User: The target is the nitrate/nitrite two-component sensor kinase from Enterobacteriaceae.

Target sequence: MLATLPQGRHLSHDQQQLVDTLVEQLTATLALDRHQERQQQLIVMEERATIARELHDSIAQSLSCMKMQVSCLQMQGDALPESSRELLSQIRNELNASWVQLRELLTTFRLQLTEPGLRPALEASCEEYSAKFGFPVKLDYQLPPRLVPSHQAIHLLQIAREALSNASNIRKRVRSW

Starting binder: SGPVRRRHRAKIAYKRQHIADLKAKKRALLRKKARLIRQGAGDPGIKNAIGLTNMAIEIVDGYLDLAREWLLINQTLLQ

Co-folded model of the target and the binder:
């Protein structure tokens, strides 16, 4: 970085070296400050992960217990009124959706830890779903790097993953044939 | 950093063992399902047992997905 005097005067060689030295010192200070901010963010995220882990384990255990209870009730079949059978089916669907939401919260949290641009996160998601589908999912990403802010990138990633998940569900129904 | 890294390595080791245990449980459920199918999938009682076994497999798969994600989180925090 080069500095000049406002009045059109040029800097002497010694003045330019001093400015260059000060710029280098300020740059190193800012880099250290950013590293310290990153380390503090990781500490905060570790605390959140500890709390989230306890809550997620409890919620996952409760959801699986409720799925088994709903399944046991559904085994009564026609002994239940039709309205009861339909309600149980709706409850089971909501439990399945809750499992998906629980996993997606963890995936979103993990992707935030890596600080990827939107592109690497989308590439990872396409690779994951290619493995699930058994055929390649291609990513056509034409945006410049870092055009999308982090908070918007998380929302776009969630939308893309939901679309891929919906395609996976359609394939499961076809395979039941 | 020593104590913090040791704690993260312990969490990774625990989660790897948890994943191995879940995989073993899934294999046992798949073997149970195969036995039930051989006994007579047309029998209503056996159909119900197959249905419950399928639900247990689905629950274990859900736990595997969560456990794999936690493993990746712990590995990222170690780095």
């Amino acid at each position: 970085m080069l500095a000049t005097l406002p009045q059109g005067r040029h800097l002497s060689h010694d003045q330019q070296q001093l400015v260059d030295t000060l710029v280098e010192q300020l740059t190193a200070t800012l880099a250290l400050d950013r590293h310290q901010e990153r380390q503090q963010q990781l500490i905060v995220m570790e605390e959140r992960a500890t709390i989230a882990r306890e809550l997620h384990d409890s919620i996952a255990q409760s959801l699986s217990c409720m799925k088994m209870q709903v399944s046991c009730l559904q085994m009564q079949g026609d002994a239940l009124p039709e309205s009861s059978r339909e309600l149980l089916s709706q409850i089971r669907n909501e439990l399945n959706a809750s499992w998906v939401q629980l996993r997606e919260l963890l995936t979103t949290f993990r992707l935030q830890l890596t600080e990827p641009g939107l592109r690497p996160a989308l590439e990872a998601s396409c690779e994951e779903y290619s493995a699930k589908f058994g055929f390649p999912v291609k990513l056509d990403y034409q945006l410049p790097p870092r055009l999308v802010p982090s908070h918007q990138a998380i929302h776009l990633l969630q939308i893309a993953r939901e679309a891929l998940s919906n395609a996976s569900n359609i394939r499961k129904r076809v395979r039941s044939w | 950093s020593g104590p913090v890294r040791r704690r993260h390595r312990a969490k990774i080791a625990y989660k790897r063992q948890h994943i191995a245990d879940l995989k073993a449980k899934k294999r046992a459920l798949l073997r149970k399902k195969a036995r039930l199918i051989r006994q007579g999938a047309g029998d209503p009682g056996i159909k119900n047992a197959i249905g419950l076994t399928n639900m247990a497999i689905e629950i274990v798969d859900g736990y595997l997905d969560l456990a794999r994600e936690w493993l990746l989180i712990n590995q990222t925090l170690l780095q």

Advisor: All structures and outcomes here are computed predictions, and none comes from an assay.

User: Does the binder gain or lose affinity with isoleucine in place of His8?

Advisor: It gains a great deal of predicted affinity. The starting binder has no reliable placement on the target, whereas Ile8, in the mutant's first helix, rests against target Leu42 and Glu46. A branched hydrocarbon probably suits that leucine better than polar histidine does. This becomes the running best.

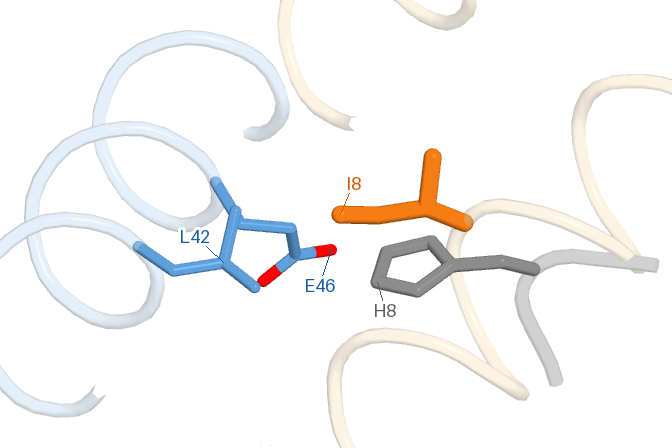
Isoleucine (orange) in place of His8 (gray), with target Leu42 and Glu46 (blue). Each close-up shows one of several predicted models, with close polar atoms joined by dashes; the description keeps to bonds found in a majority of the models.

User: Does threonine in place of Ile8 make the binder stickier?

Advisor: No, it is predicted to be far less sticky. Thr8 loses target Leu42 and only grazes Glu46, although binder Glu69 gains a hydrogen bond to target Thr107. Threonine is branched too, so isoleucine's larger nonpolar surface seems to be what matters. Ile8 stays.

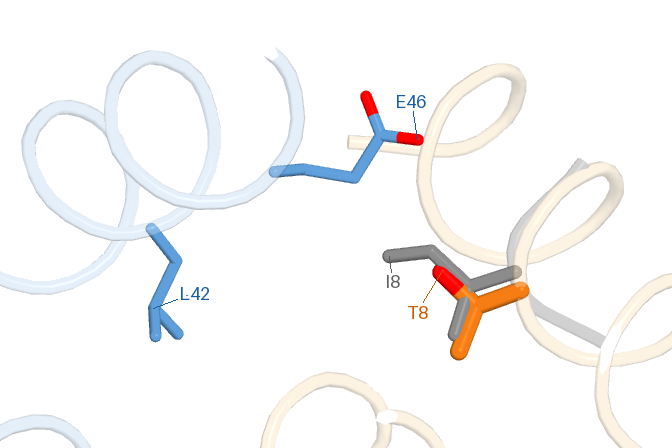
Threonine in place of Ile8, with target Leu42 and Glu46.

User: How would proline in place of Arg7 fare against the running best?

Advisor: Likely worse. This first-helix position loses its salt bridge to target Glu46. Binder Ile8 also leaves target Leu42, and binder Glu69 loses a salt bridge to target Arg103, though binder Asn74 gains a hydrogen bond to target Arg53. Besides removing a charge, proline may distort the helix. Arg7 stays.

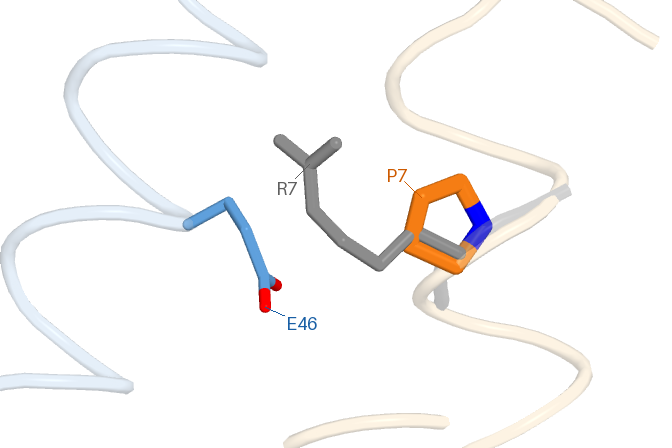
Proline in place of Arg7, with target Glu46.

User: Is affinity gained or lost with lysine in place of Gly62?

Advisor: Predicted affinity falls sharply. Gly62, in the second helix, just brushes target Trp99, and with lysine the binder has no dependable docking position. There may be no room for a long side chain, so glycine is kept.

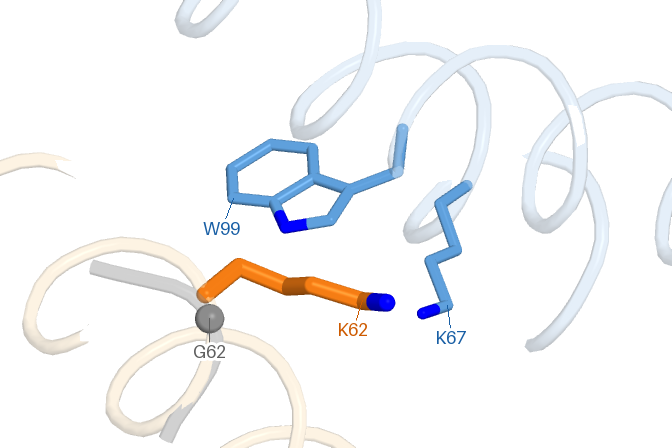
Lysine in place of Gly62, overlaid on the earlier pose, with target Lys67 and Trp99.

User: Is the binder stickier with glutamate in place of Ile73?

Advisor: No, it is expected to be much less sticky. Ile73, in the second helix, nestles against target Leu106, Phe109 and Arg110, while the mutant cannot be placed with confidence. Burying a charge in this largely oily patch is probably costly, even beside an arginine. Ile73 remains.

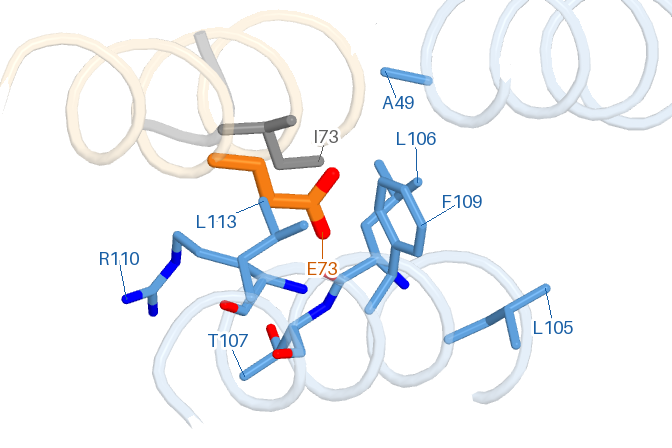
Glutamate in place of Ile73, overlaid on the earlier pose, with target Leu106, Phe109, Arg110 and Leu113.

User: Were the binder to carry glutamate in place of Leu66, how would it fare?

Advisor: Likely far worse than the running best. Leu66, in the second helix, lies against target His56, Trp99 and Arg103, and the mutant has no convincing bound arrangement. The site appears to need nonpolar bulk, so leucine stays.

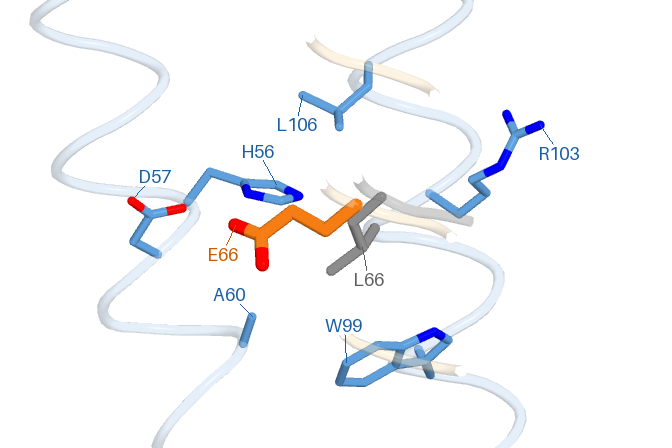
Glutamate in place of Leu66, overlaid on the earlier pose, with target His56, Trp99 and Arg103.

User: Does threonine in place of Met55 raise or lower affinity?

Advisor: It raises predicted affinity greatly. Met55, in the second helix, touches target Met68 and Ser71. Thr55 keeps both, adds target Lys67 and forms hydrogen bonds to target Ser71 and Arg92, while binder Ile59 comes against target Ser64. The hydroxyl seems to satisfy polar partners that methionine cannot. This mutant is the new running best.

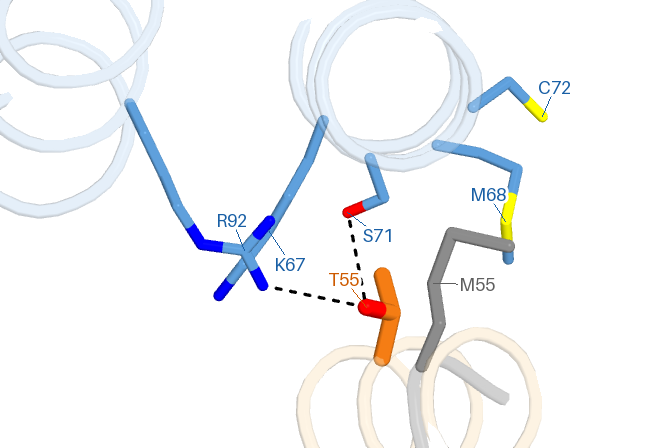
Threonine in place of Met55, with target Lys67, Met68, Ser71 and Arg92.

User: Does leucine in place of Ile59 make it stickier?

Advisor: No, it is modelled as about equally sticky. Ile59, in the second helix, meets target Ser64, and leucine also reaches target Lys67 and Trp99. The added contacts bring no evident benefit, and Ile59 is retained.

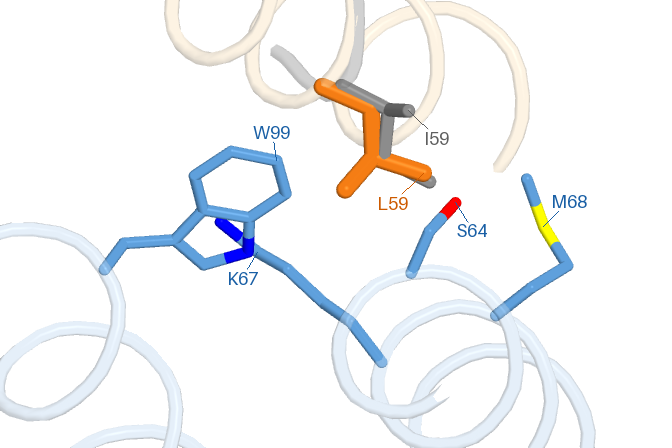
Leucine in place of Ile59, with target Ser64, Lys67 and Trp99.

User: How would lysine in place of Leu72 compare with the running best?

Advisor: Likely on par. Both side chains lean on target Arg110 from the second helix. Lysine brings like charges close, but its flexible tip may stay solvated enough to soften the repulsion. Leu72 stays.

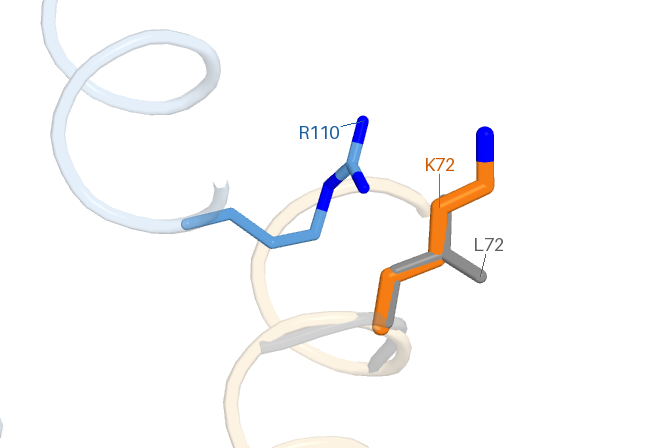
Lysine in place of Leu72, with target Arg110.

User: Does the mutant with glutamine in place of Leu66 gain or lose affinity?

Advisor: It loses heavily in the predictions. In the running best, Leu66 contacts target His56, Trp99, Arg103 and Leu106, whereas glutamine leaves the binder's placement uncertain. Since neutral glutamine and charged glutamate both do badly, lost hydrophobic packing is the likelier cause than charge alone. Leu66 is kept.

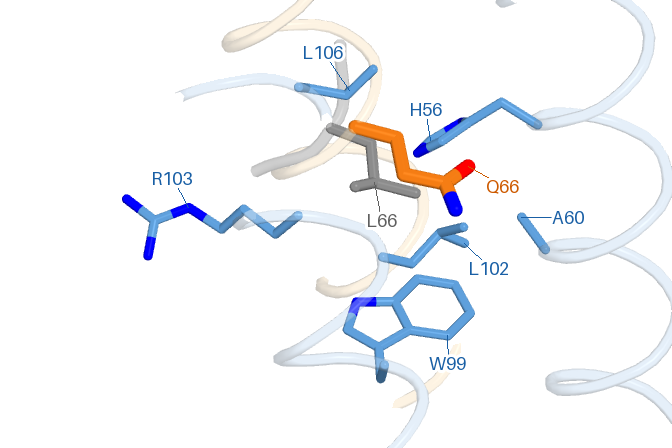
Glutamine in place of Leu66, overlaid on the earlier pose, with target His56, Trp99, Arg103 and Leu106.

User: Would aspartate in place of Lys15 make the binder stickier?

Advisor: Yes, it is predicted to be stickier. Lys15, in the first helix, has no lasting target contact, while Asp15 forms a salt bridge with target Arg53, which plausibly explains the gain. Binder Trp70 also picks up target Ala49, and binder Leu66 loses target His56. The mutation joins the running best.

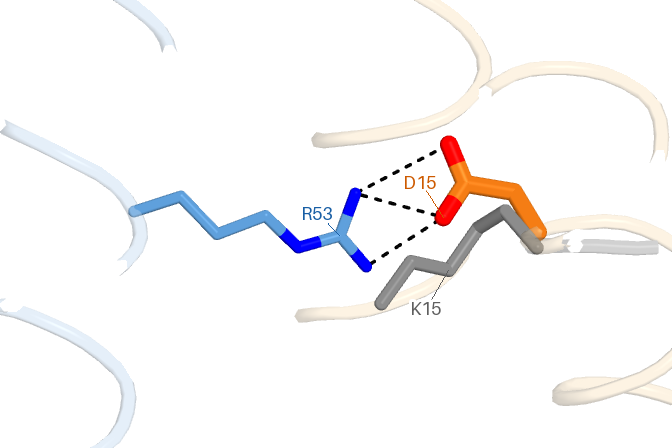
Aspartate in place of Lys15, with target Arg53.

User: How would the binder fare with glutamate in place of Asp15?

Advisor: Likely level with the running best. The salt bridge to target Arg53 persists, suggesting that charge matters more than length. Binder Tyr63 gains a hydrogen bond to the backbone of target Gln61, while the backbone of binder Gly62 loses its bond to target Trp99. Asp15 stays.

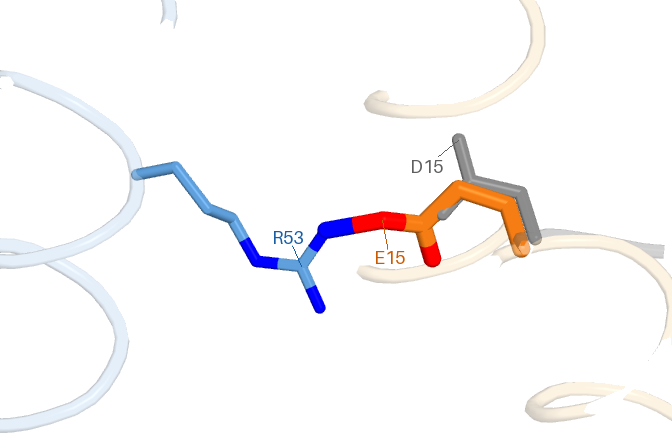
Glutamate in place of Asp15, with target Arg53.

User: Does affinity rise or fall with leucine in place of Ile73?

Advisor: Neither; predicted affinity is conserved. Leucine keeps target Phe109 and Arg110 and trades Leu106 for Leu113. This patch apparently accepts either hydrophobic shape, though it disfavors glutamate. Ile73 remains.

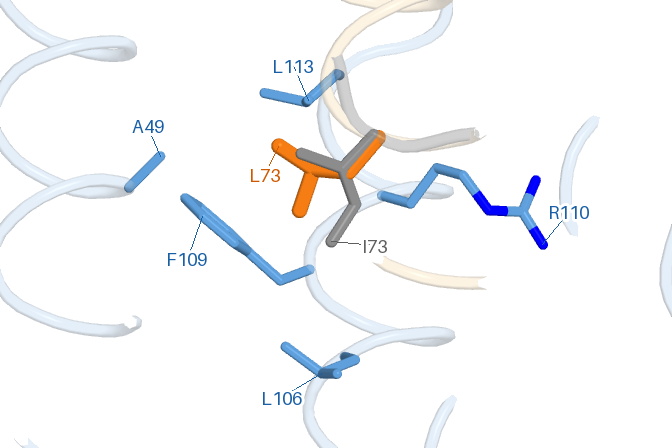
Leucine in place of Ile73, with target Leu106, Phe109, Arg110 and Leu113.

User: Does alanine in place of Leu72 give a stickier binder?

Advisor: No, it is expected to be about as sticky. Leucine lies against target Arg110, which alanine scarcely reaches. With lysine also tolerated, that contact probably contributes little. The running best keeps Leu72.

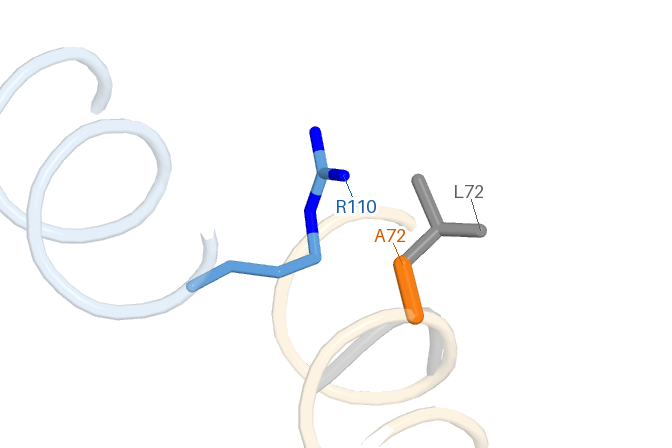
Alanine in place of Leu72, with target Arg110.

User: Were it to carry isoleucine in place of Glu69, how would it compare?

Advisor: Likely on par with the running best. Glu69, in the second helix, touches target Leu106 and Thr107, with a hydrogen bond to Thr107 and a salt bridge to Arg110. Isoleucine instead rests on target Arg103 and Leu106. Binder Thr76 gains a hydrogen bond to target Arg110, and binder Gly62 loses its backbone bond to target Trp99. These exchanges may cancel out, and Glu69 stays.

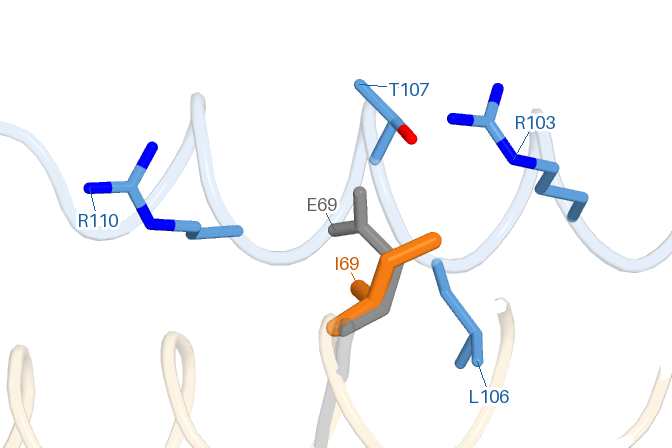
Isoleucine in place of Glu69, with target Arg103, Leu106, Thr107 and Arg110.

User: Which design is best overall?

Advisor: The one carrying Ile8, Thr55 and Asp15, which has a confidently modelled interface and is predicted to bind far better than the start.

Its sequence: SGPVRRRIRAKIAYDRQHIADLKAKKRALLRKKARLIRQGAGDPGIKNAIGLTNTAIEIVDGYLDLAREWLLINQTLLQ

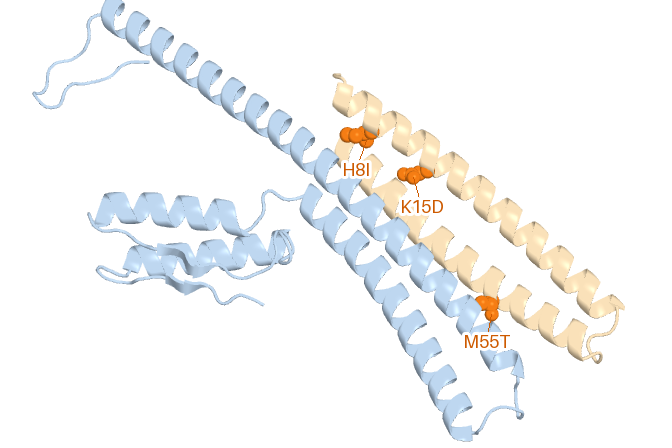
The whole final complex, with the target pale blue, the binder pale orange and the side chains that differ from the start as orange spheres.

User: What does this target want from a binder?

Advisor: The predictions favor two helices matching the oily and charged patches along the target's helices. On the binder's first helix, that means hydrophobic isoleucine at position 8 against target Leu42, arginine at 7 pairing with target Glu46, and either acidic residue at 15 facing target Arg53.

On the second helix, they favor threonine at 55 for hydrogen bonds to target Ser71 and Arg92, glycine at 62 and leucine at 66 beside target Trp99, and isoleucine or leucine at 73 against target Phe109. Binder Lys11 and Glu58 add salt bridges, and binder Leu52, Tyr63, Trp70 and Leu77 add packing, though no mutant tests their importance. Positions 59, 69 and 72 tolerate the substitutions tried.

The predictions argue against the polar or charged side chains tried at binder positions 8, 66 and 73, proline at 7 and a long lysine at 62. Extra contacts alone, as with leucine at 59, need not improve predicted binding.